The starting design is a 116-residue nanobody that sits across a helix and a neighbouring strand of its target, a DUF1846 domain-containing protein from Atopobiaceae.

Target: KILGQSPYQSPTDMGVNMVGFAITDDDACREASKMEIVRRYFQACVAVKRTGMGAEQVERLEIIMKKAGVDKNFSPARSAALTREQVTGAPAGAMVMPDGSVVTGKTSARLGAASSLLMNALKHVTGVDMELEVISDSAIEPISRLKTHFLGSKNPRLHPDETLMALSITSATSEVAAQVLAGLEKLRGCDAFFSVIISADDEQVLRRLGINVCCEPKFERSTLFHA

Starting nanobody: EVQLQASGGGLVQAGGSLRLSCAASRSDFIPLLWGWYRQAPGKQRELVASILTGDEELYPDSVKGRFAISRDNAENTVYLQMNSLKPEDTAVYYCNTFGRRSGEFWGQGTQVTVSS

Predicted complex (target, then binder):
């Protein structure tokens, strides 16, 4: 099976590797390297948008991308996120699932784009109905009211960490919520892309879950709300 | 290496229908998502329909309710059923897809002309 891999893939620059379990995964390794370059490009662009500085790093990464044969259109997650935003008019995200599927999420009444994407990704990898409201309105509403009325938040929508806490609490009495929560480890290594810059805190939550995060380098139209 | 062959275009009267198809050249290619786009002379290419995992379909308002995207995974083919066509739908229609390891592929386009 391993010997049936196409030689055109130049599986390794340095030749054979007997511990090279990646010989059958040479395309995966090459794709991961290209995707990492693309991720760094978007991270640099976002940094320029946030700080006004760093254009040199963007220029260096553009040269690297050209040499690697990739451009910003390489990512299917980006394409899906931008398409979802175009259709719905709201910030959106997309994630490539372990099975190759692409899942999207958008800003909704209750959840920001990152939280919606996270919940949809969890439902996907755990086999839960994508239309099921796993965290009830009655669980979310008090959190939203507390943060906006007493804690100074201007965003009534749940961020990823708030969503995970709500999910964890719900799992104490809901078998479905427990099933969904158990899917977190399955998201490690997945590539996510957002149609707008999400907050640094939200990015960090997703990164601690092992999710690779990129954003289109533009802010949401209203600075009062983050995806 | 993967080539997309788009077909089904033609001339149709306003109110009519057409069905476009787009087939990938390799049976072992696994598309992640499909899209249909169109480009009228002097205009930018624009999204017409997209089909994602689980057969979720996305449409801009300009075609929602009139166009339907579908796919046949066994034939590595995506379809666009266009109903209630209007003269402003006149354009070259392009399909695209993404492979997990190989990025984006585009078809050559097929002309759709809607007479008033």

Nothing here has been tested at the bench: structures and binding effects alike are computed. Numbering runs sequentially along each chain, not by an antibody scheme.

The binder's Leu32, Leu33 and Phe98 gather around target Pro76. Further along the helix, binder Leu47 meets target Thr83 and Gln86, while binder Leu58 rests on target Thr83 and Arg84. That arginine also forms a salt bridge with binder Glu56. Binder Thr53 and Arg100 hydrogen-bond to the target backbone at Val102 and Pro98 respectively, and binder Arg101 reaches target Asp27, Ala28 and Glu31. Each variant is compared with the template, the best design so far.

## Variant 1

My read on Leu33Asn+Ser50Gln+Leu58Trp is a large predicted loss in affinity. In the template, binder Leu33 and Leu58 cover the target helix, and binder Ser50 grazes target Thr83. The variant has no reliable pose, so I can only suspect lost hydrophobic contact or crowding.

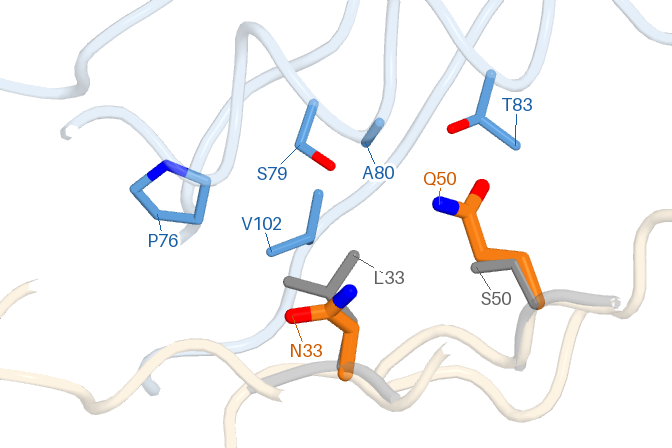
Leu33Asn and Ser50Gln are overlaid on the template's pose, old side chains gray and new orange, with target Pro76 and Thr83 among the blue residues. The close-ups each come from a single predicted structure, whose polar contacts are dashed; the description keeps to bonds found in a majority of the models.

## Variant 2

Following Leu58Asp+Tyr59Thr+Gly103Met, the complex shows severely impaired binding in the prediction. An aspartate might seem a good partner for target Arg84, but it replaces leucine's nonpolar packing with a charge that is costly to bury. Binder Tyr59 and Gly103 only brush the target beforehand, and no dependable structure emerges to check that explanation.

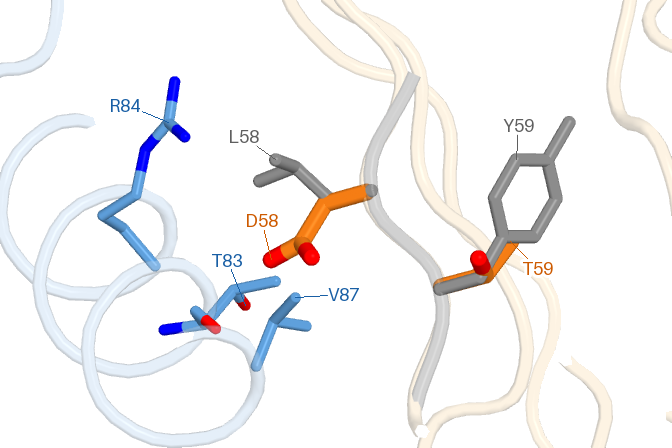
Leu58Asp and Tyr59Thr are overlaid on the template's pose beside target Thr83, Arg84 and Val87.

## Variant 3

Tyr59Phe+Phe98Leu+Gly103Pro greatly weakens predicted affinity. Binder Phe98 ordinarily spreads across target Phe74, Ser75, Pro76 and Ser79, whereas this variant cannot be placed with confidence. Leucine may cover that patch poorly, and proline may restrict the CDR3 backbone.

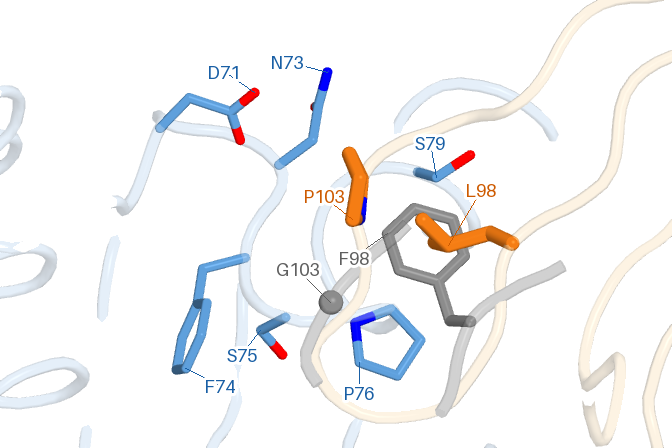
Phe98Leu and Gly103Pro appear with target Phe74, Ser75, Pro76 and Ser79.

## Variant 4

The Asp28Arg+Leu58Phe variant's predicted affinity increases sharply, and it becomes the template. Binder Phe58 keeps leucine's contacts with target Thr83 and Arg84 and extends to Val87, a helical turn further on. Binder Glu56 gains a hydrogen bond to target Thr104, and binder Arg100 one to the backbone of target Met97, though binder Thr53 slips off target Ser101.

Broader coverage of the helix by a flat, nonpolar ring is a plausible reason. Binder position 28 makes no lasting contact before or after, but the swaps arrive together, so I cannot apportion credit.

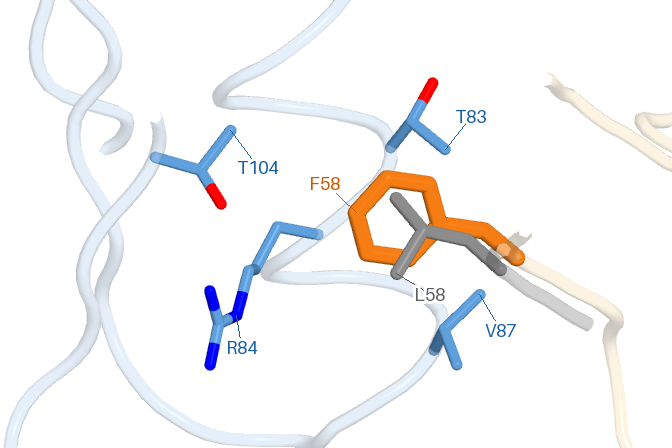
Leu58Phe appears with target Thr83, Arg84, Val87 and Thr104.

## Variant 5

Incorporating Arg100Leu+Arg101Gly+Ser102Leu is expected to reduce affinity heavily. Leucine's side chain cannot reproduce binder Arg100's hydrogen bonds to target Met97 and Pro98, and glycine removes the side chain lying against target Glu31. Either loss could explain why no convincing pose remains.

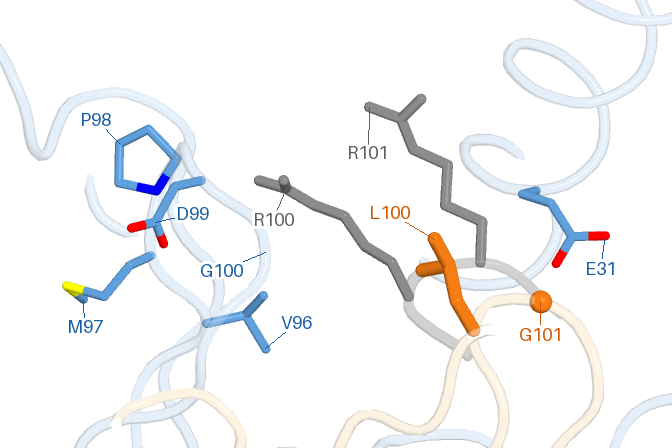
Arg100Leu and Arg101Gly appear with target Glu31, Met97 and Pro98.

## Variant 6

I read Phe98Val+Arg101Gly as a large loss in computed affinity. Binder Arg100 is retained this time, yet the placement is again uncertain. Valine is probably too short to span the patch around target Pro76, and the arginine facing target Glu31 is also gone.

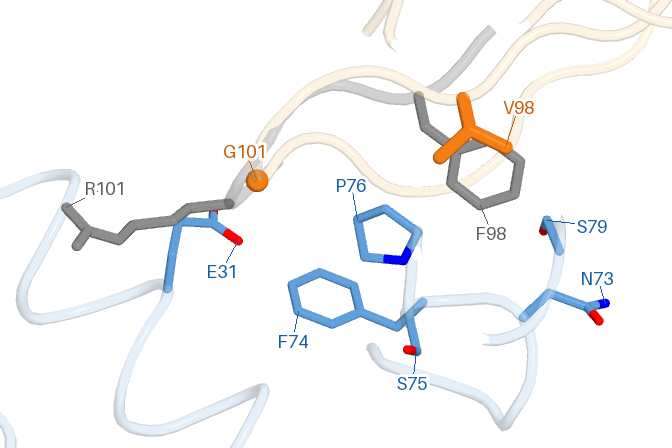
Phe98Val and Arg101Gly appear with target Glu31, Phe74, Pro76 and Ser79.

## Variant 7

Following Phe29Tyr+Thr53Asn+Gly54Asn, the modelled complex shows improved binding, and all three swaps enter the template. Binder Asn53 keeps threonine's hydrogen bond to the backbone of target Val102, adds one to that of target Gly100, and settles against target Ser101. Binder Asn54 also bonds to the target's Val102 backbone, where glycine had no stable contact.

Small amides suit an exposed strand backbone because they both donate and accept hydrogen bonds. That may explain the gain, although binder position 29, without steady contact as either residue, could contribute indirectly.

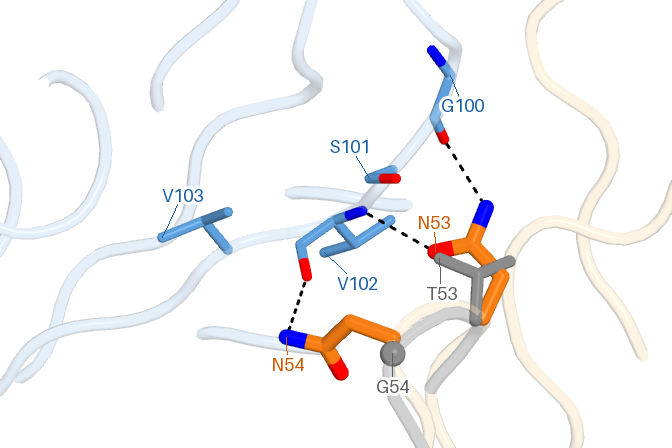
Thr53Asn and Gly54Asn appear with target Gly100, Ser101, Val102 and Val103.

## Variant 8

Leu52Ala+Asn53Glu+Arg100Tyr badly weakens predicted affinity. In the template, binder Leu52 leans on target Val102 while binder Asn53 and Arg100 bond to the nearby backbone. The nanobody now sits differently, and none of the replacements holds a contact, suggesting that this group helps set its orientation.

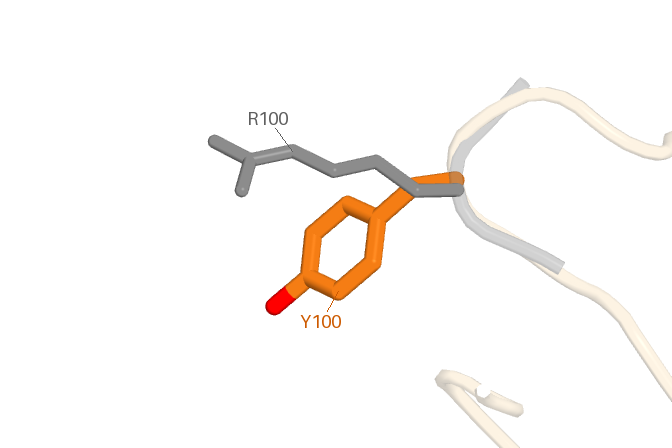
Arg100Tyr is shown with the old binder overlaid on the new pose and no target residue near enough to draw.

## Variant 9

The Phe98Val+Arg100Asn+Arg101Gly variant's computed affinity falls steeply. The ring over target Pro76 disappears, and asparagine, though polar, probably lacks arginine's reach to target Met97 and Pro98. No trustworthy pose survives.

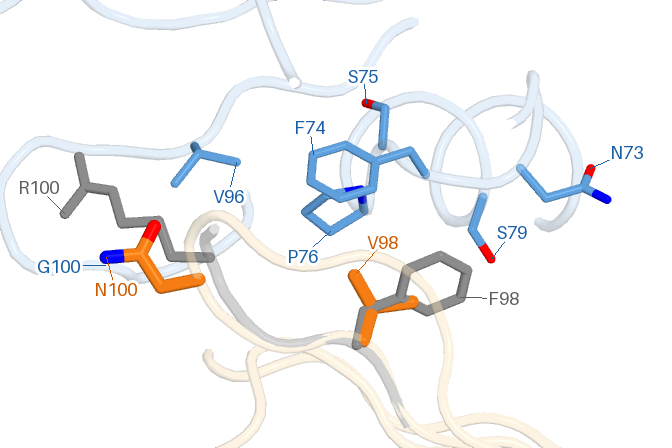
Phe98Val and Arg100Asn are overlaid on the template's pose near target Phe74, Pro76, Val96 and Gly100.

## Variant 10

Incorporating Leu32Ala+Leu33Met+Phe98Gln is predicted to cut affinity sharply. Binder Ala32 keeps target Pro76 but gives up Val96, Gly100 and Val102. Binder Met33 adds target Ser79 and Ala80, while binder Gln98 trades much of the ring's packing for hydrogen bonds to target Asn73 and Ser79. Binder Gly103 and Glu104 gain hydrogen bonds too. Apparently these polar additions do not repay the lost hydrophobic burial.

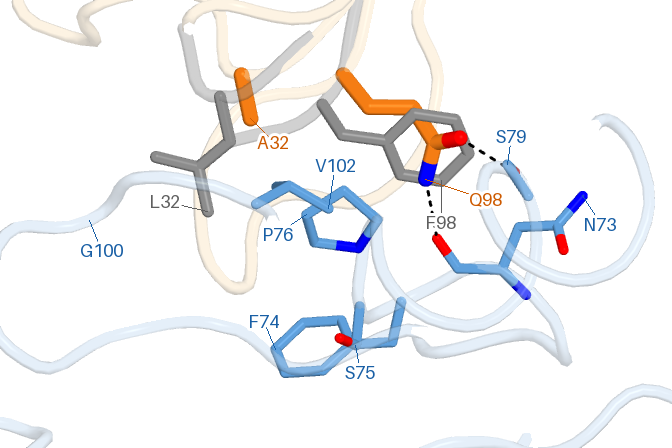
Phe98Gln and Leu32Ala appear with target Asn73, Pro76, Ser79 and Val102.

## Variant 11

My reading of Phe58Trp+Phe98Met+Arg100Asn is a major drop in predicted affinity. Tryptophan may be too bulky against target Thr83, Arg84 and Val87, methionine offers target Pro76 no flat face, and the backbone-binding arginine is gone. Without a credible pose, these remain guesses.

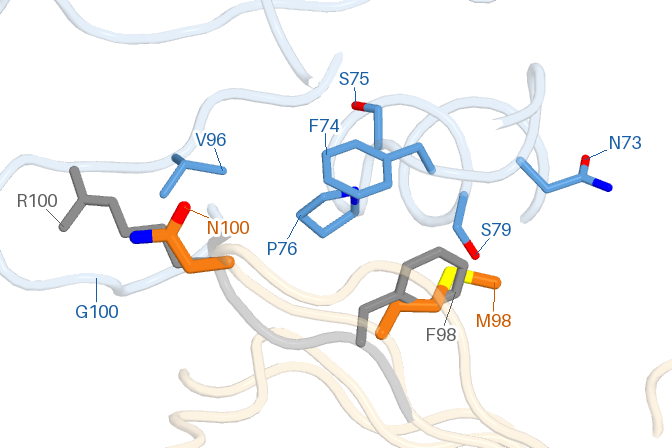
Phe98Met and Arg100Asn are overlaid on the template's pose near target Phe74, Pro76, Val96 and Gly100.

## Variant 12

After Leu33Ile+Glu56Thr+Glu104Ser, modelled binding is much poorer. Binder Ile33 keeps target Pro76 and adds Ala80, but binder Thr56 loses glutamate's salt bridge to target Arg84 and hydrogen bond to Thr104. Binder Leu32 and Phe98 also shed some packing, perhaps displaced by isoleucine's branching. Binder position 104 just skims target Asn73 either way.

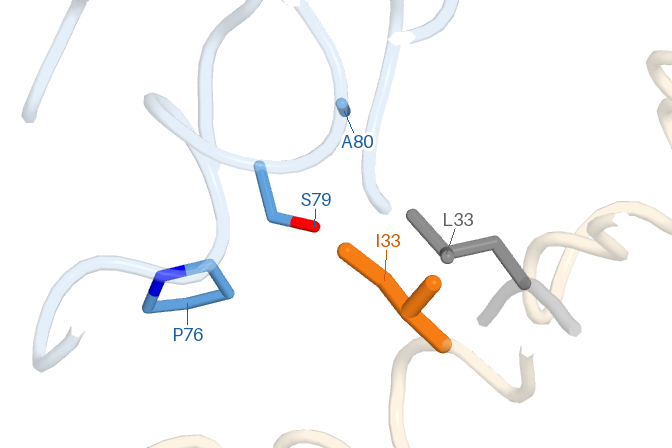
Leu33Ile appears with target Pro76, Ser79 and Ala80.

## Variant 13

Leu32Ala+Phe98Ile+Ser102Leu strongly weakens expected affinity. Binder Ala32 and Ile98 retain only target Pro76 from their predecessors' broad footprints, which probably leaves the patch underfilled. Binder Leu102 finds no steady partner, and binder Glu104 now lies near target Asp71, where like charges may repel.

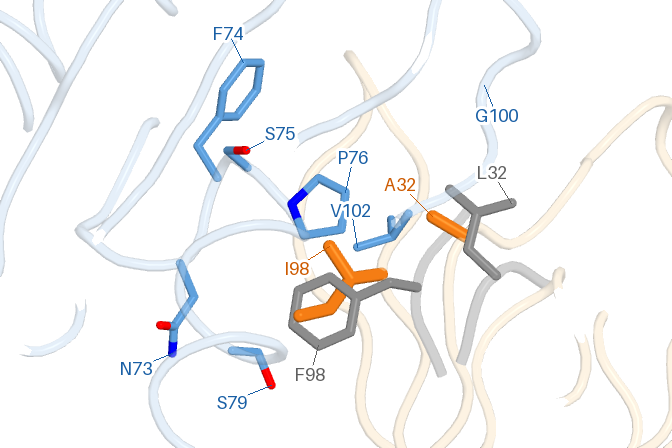
Phe98Ile and Leu32Ala appear with target Phe74, Pro76, Gly100 and Val102.

## Variant 14

The Asp55Gly+Gly99Trp variant's predicted affinity decreases greatly. The contacts explain little: binder Asp55 has no regular partner, binder Gly99 only grazes target Pro76, and the variant's pose is unresolved. CDR3 may need glycine's small size or backbone freedom here.

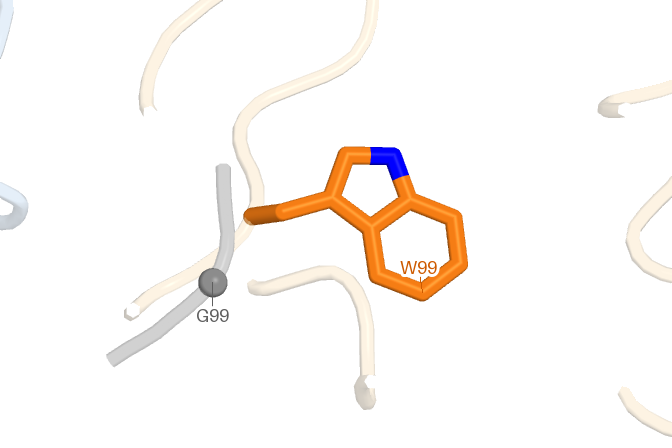
Gly99Trp is shown with no target residue near enough to draw.

## Variant 15

Incorporating Leu33Phe+Ser50Tyr+Phe58Tyr is expected to lower affinity severely. All three positions face the target helix between Pro76 and Val87, and all three grow. Crowding could explain the lack of a reliable pose, as could burying a tyrosine hydroxyl without a partner.

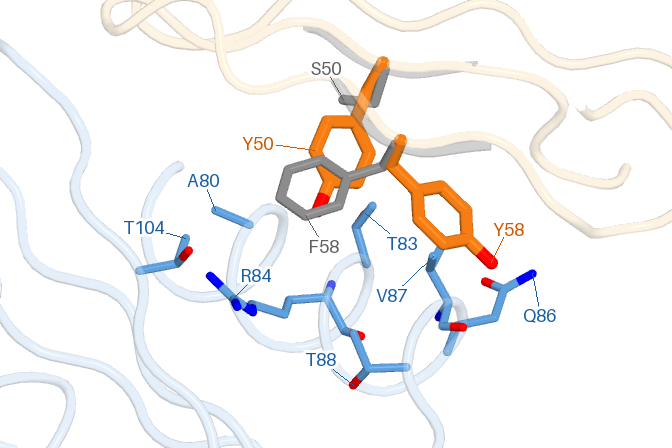
Phe58Tyr and Ser50Tyr are overlaid on the template's pose beside target Thr83, Arg84 and Val87.

## Variant 16

My read on Gly99Phe+Gly103Leu+Glu104His is a large loss in modelled affinity. The original residues make only glancing contact with target Pro76, Phe74 and Asn73, so lost contacts hardly explain why the variant has no clear placement. Replacing both glycines may distort the loop carrying binder Phe98 and Arg100.

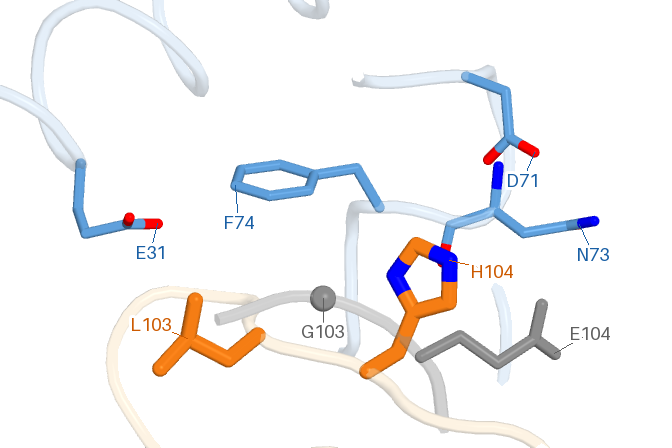
Glu104His and Gly103Leu appear with target Glu31, Asp71, Asn73 and Phe74.

## The final design

The best design is variant 7, which carries Asp28Arg+Phe29Tyr+Thr53Asn+Gly54Asn+Leu58Phe. Its interface is confidently modelled, and it is predicted to bind far better than the start.

Final nanobody: EVQLQASGGGLVQAGGSLRLSCAASRSRYIPLLWGWYRQAPGKQRELVASILNNDEEFYPDSVKGRFAISRDNAENTVYLQMNSLKPEDTAVYYCNTFGRRSGEFWGQGTQVTVSS

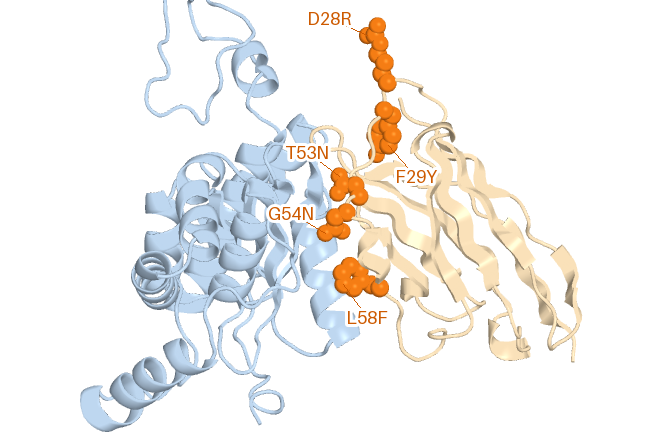
The final complex shows the target in pale blue and the binder in pale orange, with side chains changed from the start as orange spheres.

## What this target wants

The predictions favor well-fitted hydrophobic side chains along the target helix: binder Leu32, Leu33 and Phe98 around target Pro76, and binder Phe58 across target Thr83, Arg84 and Val87. Beside the helix, they favor hydrogen bonds to the target backbone from the binder's short Asn53 and Asn54 and long Arg100, with binder Leu52 covering target Val102. They also favor an acidic binder Glu56 opposite target Arg84.

They disfavor variants that shrink binder Leu32, replace its Phe98, remove the charge at its positions 56 or 100, enlarge its Ser50 or substitute its CDR3 glycines. At binder position 58, variants with aspartate, tyrosine or tryptophan all fare poorly. Since every swap has companions, these preferences are inferences, but together they favor keeping the existing packing and extending contact at its edges.